# Fitting a nanobody to a YolD-like protein

The surface this nanobody covers is made mostly of β-strands, with aromatic and aliphatic side chains lying among charged ones. It belongs to the target, a YolD-like family protein from Bacillales.

Target sequence: MAEYVKLLNDLNKDYYRQLKPILDEYQLEEFEDKIHTAMEFASPVMFTVWEDGFDWEYTGMIHRLDPLTKMIHLELENEKGHIIRVKFEDIVGVEVRE

Starting nanobody: QVQLQESGGGLVQAGDSLRLSCAASGRTSDIYRMGWFRQAPGKEREFVAGIHWDGGETHYADFVKGRFTISRDNVKNTVYLQMNSLKPEDTAVYYCAAKAADTDDGDSDYERYWGQGTQVTVSS

Predicted structure:
């Protein structure tokens, strides 16, 4: 019951551009594959992260996956030594570069 | 840690402009994003504007509609919110917020830092 009520509310909010994208199983599998590929080849990744009602883009090198906290540690490309933590649940886009 | 200090609030009339400032101190080299939120009496705190610290990406809430501009001064570790064409509905406490890189595993839940807030009151 609660899941269907949330779905209806999310659909109503899409009209205002501030609703979090809903990811299906295929998209989540695709993200996981891209993450593993980027780690295998040490490729930069652009993550699109849903925060504060907007998509924020962060580009960098995946430093570590943390399965206990369900976070990705990302070293920002333009801020050497800056490792930020991104919750996997907040990721709404993954693009491997180059 | 990071400390944030807002300034520039005050009482103005509708149509006036104000410029808010937020100075960051402490481990400011770890900051990667800053922004502004506001909270009117009886309402929830709401996002106003945000900016990547590297100067690229900005976002604004729909109610801003080009009236406010966020900017930063990396030398002073300060972000500004230029508020033009102020309306009585803009009356609120404005809070500066920062997100910082965290090198300690136990601090992930505290990565967003808040200032104490500055009051903006717009009279008709």
């Amino acid at each position: 019951m609660a899941e269907y009520v949330k779905l209806l509310n999310d659909l109503n909010k899409d009209y205002y551009r501030q609703l979090k994208p809903i990811l299906d199983e295929y998209q989540l599998e695709e993200f996981e594959d891209k993450i593993h590929t980027a780690m295998e080849f040490a490729s930069p990744v652009m993550f699109t992260v849903w925060e504060d009602g907007f998509d924020w883009e962060y580009t960098g090198m995946i430093h570590r996956l943390d399965p206990l906290t369900k976070m990705i540690h990302l070293e920002l490309e333009n801020e050497k030594g800056h490792i930020i933590r991104v919750k996997f649940e907040d990721i709404v886009g993954v693009e491997v570069r180059e | 840690q990071v400390q944030l200090q807002e300034s520039g609030g005050g009482l103005v009339q509708a149509g006036d402009s104000l410029r808010l400032s937020c100075a960051a101190s402490g481990r400011t080299s770890d900051i990667y994003r800053m922004g502004w939120f506001r909270q009117a009496p009886g309402k929830e705190r709401e996002f106003v504007a945000g900016i990547h610290w590297d100067g690229g990406e900005t976002h604004y809430a729909d109610f801003v509609k080009g009236r406010f501009t966020i900017s930063r001064d990396n030398v002073k570790n300060t972000v500004y919110l230029q508020m033009n064409s102020l309306k009585p509905e803009d009356t609120a406490v404005y809070y500066c917020a920062a997100k910082a890189a965290d090198t300690d595993d136990g601090d992930s839940d505290y990565e967003r830092y808040w200032g104490q807030g500055t009051q903006v009151t717009v009279s008709s």

All complexes here are computed models, so the binding outcomes are predictions rather than measurements. Numbering is sequential along each chain, not by an antibody scheme. Residues belong to the binder unless assigned to the target. Each variant is built on, and compared with, the best design so far.

## 1. E57S

E57 in CDR2 hydrogen-bonds to the backbone of the target's own E57. What's the verdict on E57S?

Prediction: Unfavourable, with weaker binding expected. The model finds no reliable pose, so contacts cannot explain the loss. The starting design stays.

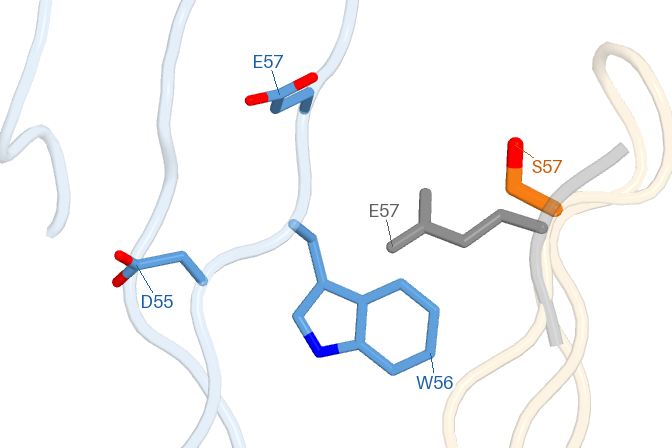
E57S near target D55, W56 and E57, with the old side chain gray, the new one orange and target residues blue. Here and below, any dashes link polar atoms that lie close in one sampled model; some don't hold up in repeat predictions, and the text doesn't count them.

## 2. S29N, S108W, E111W

The backbone of S29 in CDR1 hydrogen-bonds to target H82. In CDR3, S108 grazes target R85, while E111 has no lasting contact. Are S29N, S108W and E111W together harmful or helpful?

Prediction: Very harmful, apparently, and they are dropped. No convincing complex emerges. Two bulky tryptophans may distort CDR3, but no single substitution can be blamed.

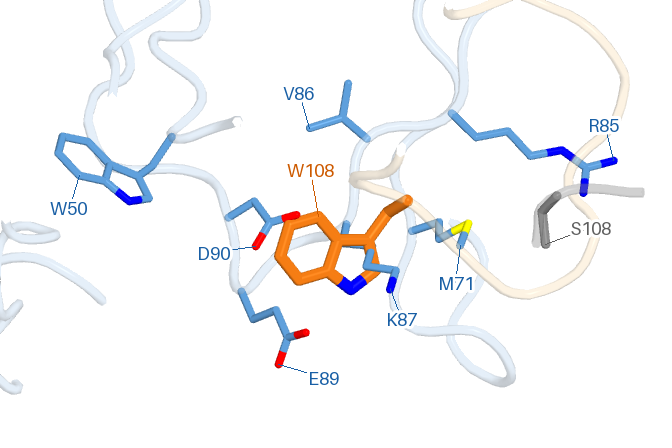
S108W laid onto the earlier design's pose, near target M71, R85 and K87.

## 3. S108P

S108 sits at the interface's edge, just reaching target R85. With S108P, does the binder become less sticky?

Prediction: No, it is modelled as stickier, and this becomes the best design so far. P108 makes no consistent target contact, though S29 now rests against target K80. Proline restricts the backbone, so it may help indirectly by steadying CDR3.

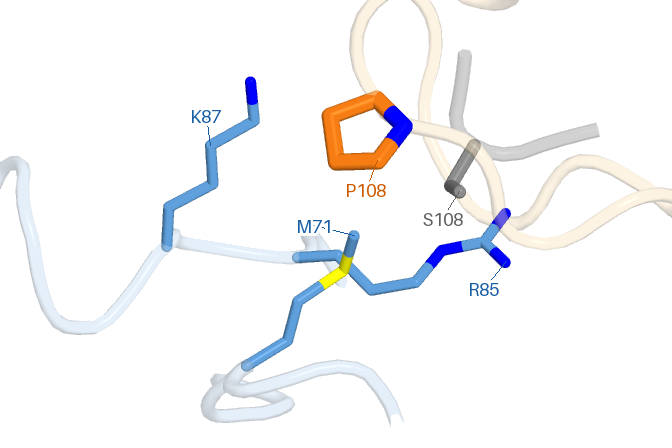
S108P beside target M71, R85 and K87.

## 4. D30T, R33V, D54H

R33 in CDR1 forms salt bridges with target E51 and D52, lies against target W56 and hydrogen-bonds to target Y58. D30 (CDR1) and D54 (CDR2) only brush target H82 and N78, respectively. How do D30T, R33V and D54H rate as a modification?

Prediction: Severely harmful, most likely, so none is kept. The pose becomes uncertain. Valine lacks arginine's charge and reach, a plausible cause, although the other substitutions may contribute.

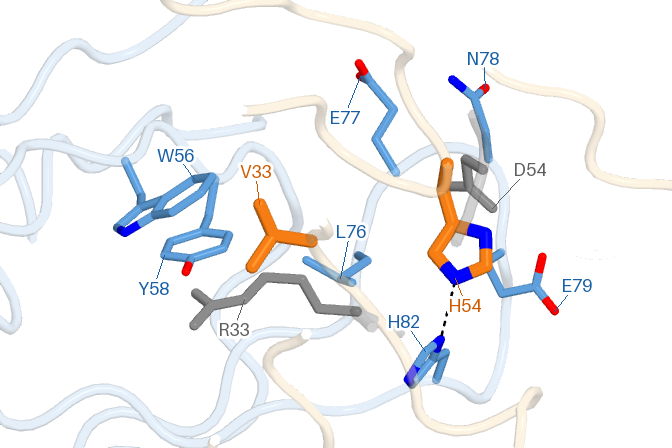
R33V and D54H with target W56, Y58, N78 and H82.

## 5. Y32F, D54S, G106W

Y32 in CDR1 nestles against target Y58 and I84. D54 skims target N78, and G106 in CDR3 skims target R85. What happens to binding with Y32F, D54S and G106W?

Prediction: Computed binding gets much weaker, and the variant is discarded. It has no dependable pose. Losing the tyrosine hydroxyl or the flexible glycine could matter, but the effects cannot be separated.

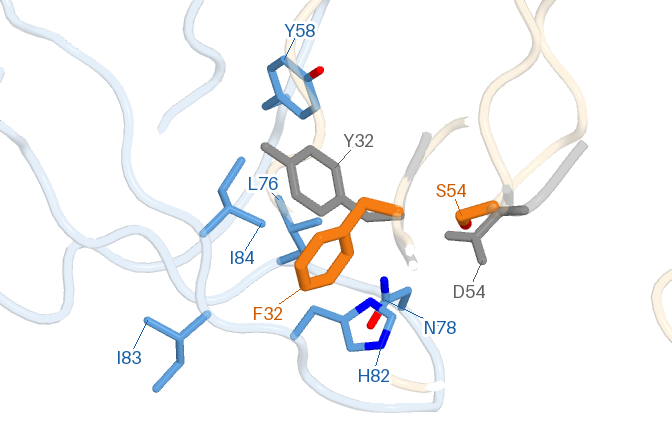
Y32F and D54S laid onto the earlier design's pose, near target Y58, N78 and I84.

## 6. D30G, Y32W, K99P

D30 grazes target H82, and Y32 meets target Y58 and I84. K99 in CDR3 lies along target E51, forming a salt bridge. Do D30G, Y32W and K99P leave binding intact?

Prediction: No, they greatly impair modelled binding and are left behind. The binder cannot be placed reliably. Proline cannot form the salt bridge and tryptophan may crowd its neighbours; either could contribute.

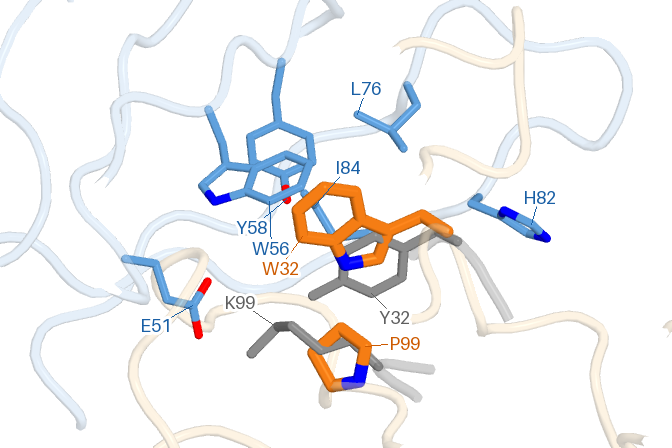
Y32W and K99P laid onto the earlier design's pose, near target E51, Y58 and I84.

## 7. D54S, D102S, G106F

D102 in CDR3 shares a backbone-to-backbone hydrogen bond with target I83. D54 and G106 lightly touch target N78 and R85, respectively. What's the verdict on D54S, D102S and G106F?

Prediction: Unfavourable, with weaker binding expected, so none is retained. S102 keeps the backbone bond, while S54 and F106 make only glancing contacts. Y32 gains contact with target L76 and the D105 backbone bonds to target R85, but S29 loses its packing with target K80, as does E57 with target W56. These mixed changes offer no clear explanation.

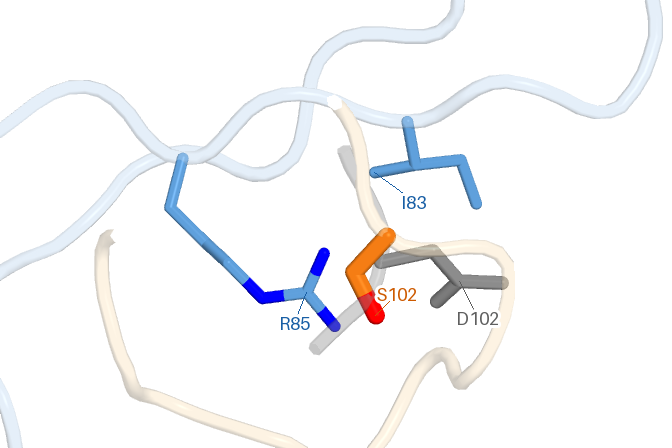
D102S beside target I83 and R85.

## 8. R33G, T103I, D107E

R33 engages target E51, D52, W56 and Y58, whereas T103 and D107 in CDR3 scarcely reach target R85. Are R33G, T103I and D107E harmful or helpful?

Prediction: Markedly harmful, apparently, and they are set aside. No trustworthy pose remains. Glycine removes the whole arginine side chain, making it the likeliest culprit, though it is not tested alone.

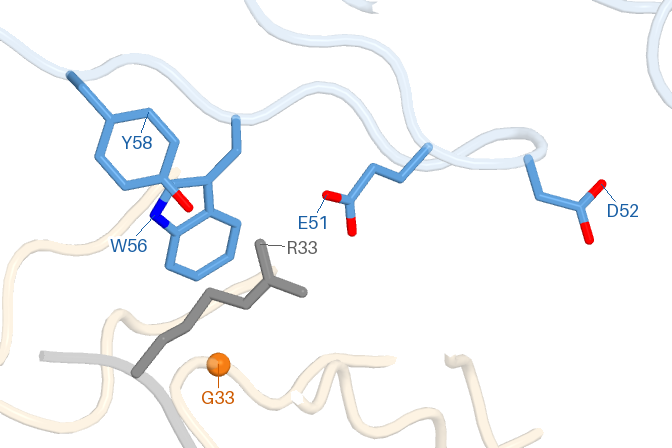
R33G facing target E51, D52, W56 and Y58.

## 9. K99R

K99 meets target E51 through both packing and charge. With K99R, does the binder become less sticky?

Prediction: Yes, less sticky in the model, so lysine stays. R99 keeps the salt bridge but not the packing, and S29 loses contact with target K80. Charge alone seems insufficient: arginine's broader tip may fit less well.

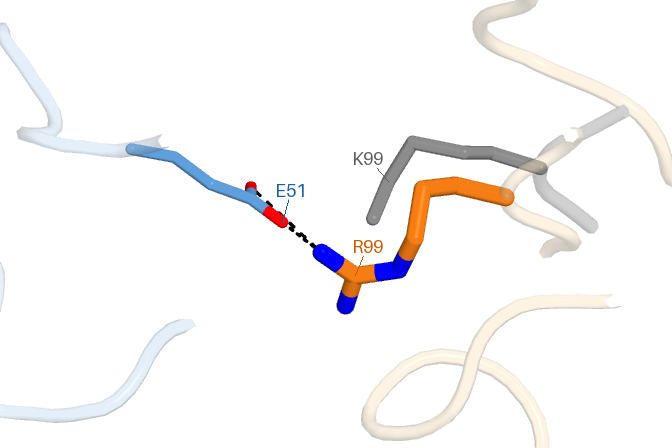
K99R beside target E51.

## 10. E57Q

E57 leans on target W56 and bonds to the backbone of target E57, whose negative charge lies near its own. How does E57Q rate as a modification?

Prediction: Neutral, most likely, and the best design so far stands. Q57 keeps the hydrogen bond and packs against target E57 instead of W56, while S29 loses contact with target K80. Relief of charge repulsion may be offset by lost packing.

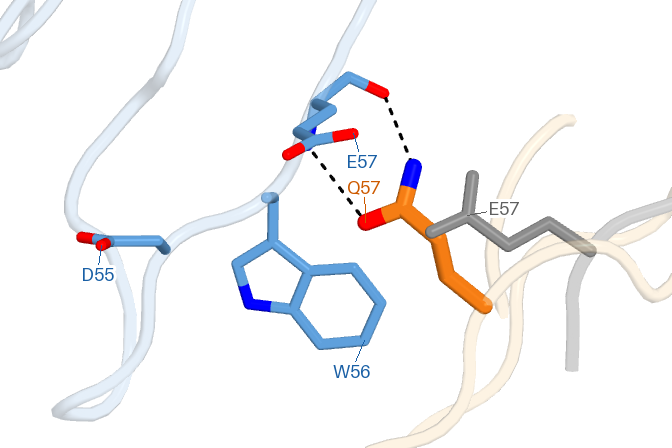
E57Q near target D55, W56 and E57.

## 11. R33W

R33 spans the target's acidic E51 and D52 and aromatic W56 and Y58. What happens to binding if we go with R33W?

Prediction: Modelled binding gets far weaker, so arginine stays. No credible pose is found. Like valine and glycine, tryptophan cannot form salt bridges, which suggests that bulk is no substitute for positive charge here.

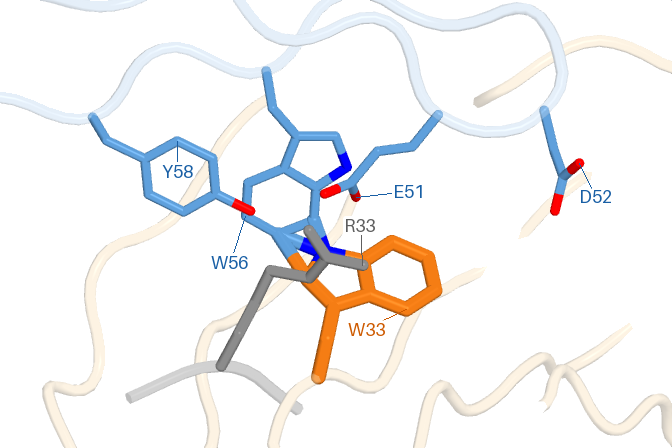
R33W among target E51, D52, W56 and Y58.

## 12. Y32W

The ring of Y32 sits against target Y58 and I84. Does Y32W alone leave binding intact?

Prediction: No, it sharply impairs computed binding, and tyrosine is retained. The pose is unresolved, but the larger ring system probably fits this spot poorly. This substitution could by itself account for the loss in variant 6.

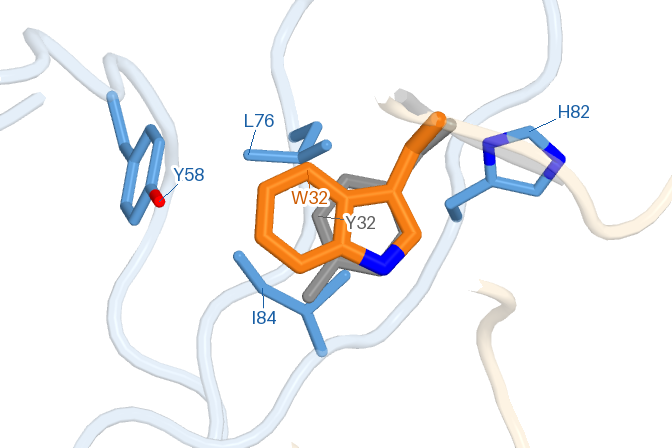
Y32W among target Y58, L76, H82 and I84.

## 13. H52L

H52 in CDR2 rests on target W56 and Y58. What's the verdict on H52L?

Prediction: Favourable, with improved binding expected. It joins S108P in the best design so far. L52 touches the same two residues, so the gain may come from a nonpolar side chain suiting their aromatic rings better than polar histidine does.

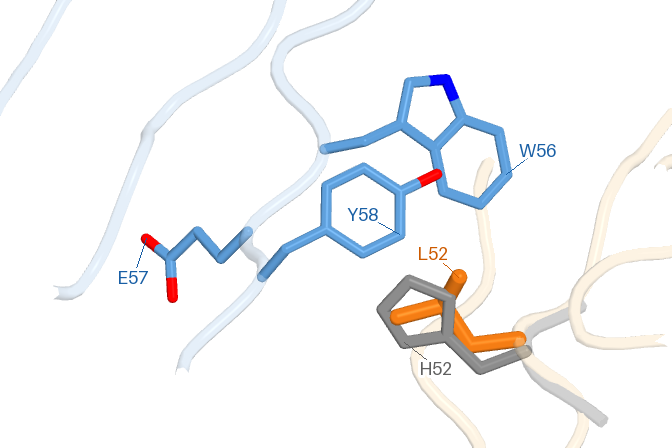
H52L beside target W56, E57 and Y58.

## 14. I31L, D54S, D102Y

I31 in CDR1 brushes target H82, and D54 now packs against target N78. D102 has its backbone bond to target I83, plus packing and a salt bridge with target R85. Are I31L, D54S and D102Y harmful or helpful?

Prediction: Harmful, apparently, so none carries forward. Y102 keeps the backbone bond and lies against target H73, I83 and R85, but the salt bridge is gone. L31 has no lasting contact, and S54 only grazes target N78 and E79. Together, these losses may outweigh the added packing.

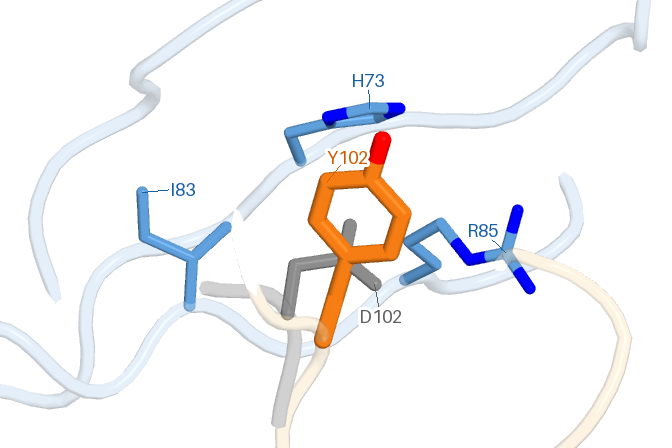
D102Y with target H73, I83 and R85.

## 15. D30N, I31Y, E57Q

D30 and I31 both skim target H82. E57 still touches target W56 and bonds to the backbone of the like-charged target E57. With D30N, I31Y and E57Q, does the binder become less sticky?

Prediction: No, it is computed to be stickier, and all three enter the best design so far. N30 remains peripheral, Y31 makes no consistent contact, and Q57 both bonds to and packs against target E57. Target R85 gains a hydrogen bond from T103 and loses its salt bridge with D102. Shedding two negative charges may suit this partly acidic surface, but credit stays with the group, since E57Q alone is neutral in variant 10.

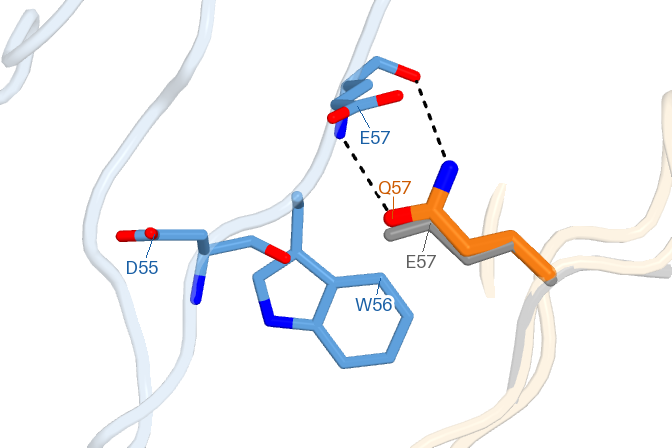
E57Q alongside target D55, W56 and E57.

## 16. Q57T

Q57 lies against target E57 and hydrogen-bonds to its backbone. How does Q57T rate as a modification?

Prediction: Neutral, most likely, so glutamine stays. T57 gives up both contacts and merely brushes target W56, while T103 loses its bond to target R85. These contacts appear dispensable, so a lost hydrogen bond alone probably does not explain the E57S result.

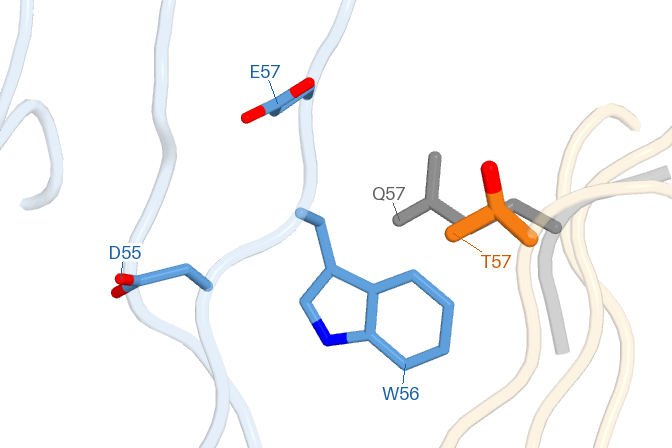
Q57T near target D55, W56 and E57.

## What this target wants from a binder

The overall best is variant 15, carrying D30N, I31Y, H52L, E57Q and S108P. It is predicted to bind far better than the starting design, with moderate confidence in the modelled interface.

Final sequence: QVQLQESGGGLVQAGDSLRLSCAASGRTSNYYRMGWFRQAPGKEREFVAGILWDGGQTHYADFVKGRFTISRDNVKNTVYLQMNSLKPEDTAVYYCAAKAADTDDGDPDYERYWGQGTQVTVSS

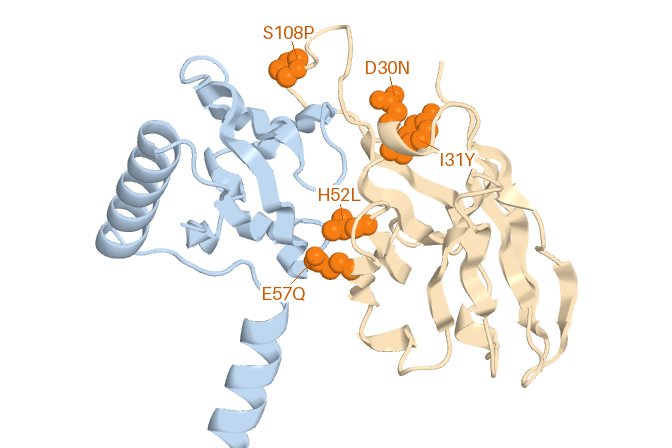
The final complex, with the target pale blue, the binder pale orange and side chains that differ from the start as orange spheres.

The predictions favour positive charges facing target E51 and D52, namely R33 and K99, supported by the untested R112. They also favour tyrosine at 32 against target Y58 and I84, and nonpolar leucine at 52 against target W56 and Y58. Framework F47 and CDR2 H59, neither varied, cover target F54 and W56.

In CDR3, the models retain the backbone bond from D102 to target I83 and prefer proline to serine at 108. Position 57 accepts glutamate, glutamine or threonine, while N30 and Y31 are supported only together with Q57.

The predictions argue most strongly against replacing R33 or enlarging Y32 to tryptophan, and also against arginine at 99 and serine at 57.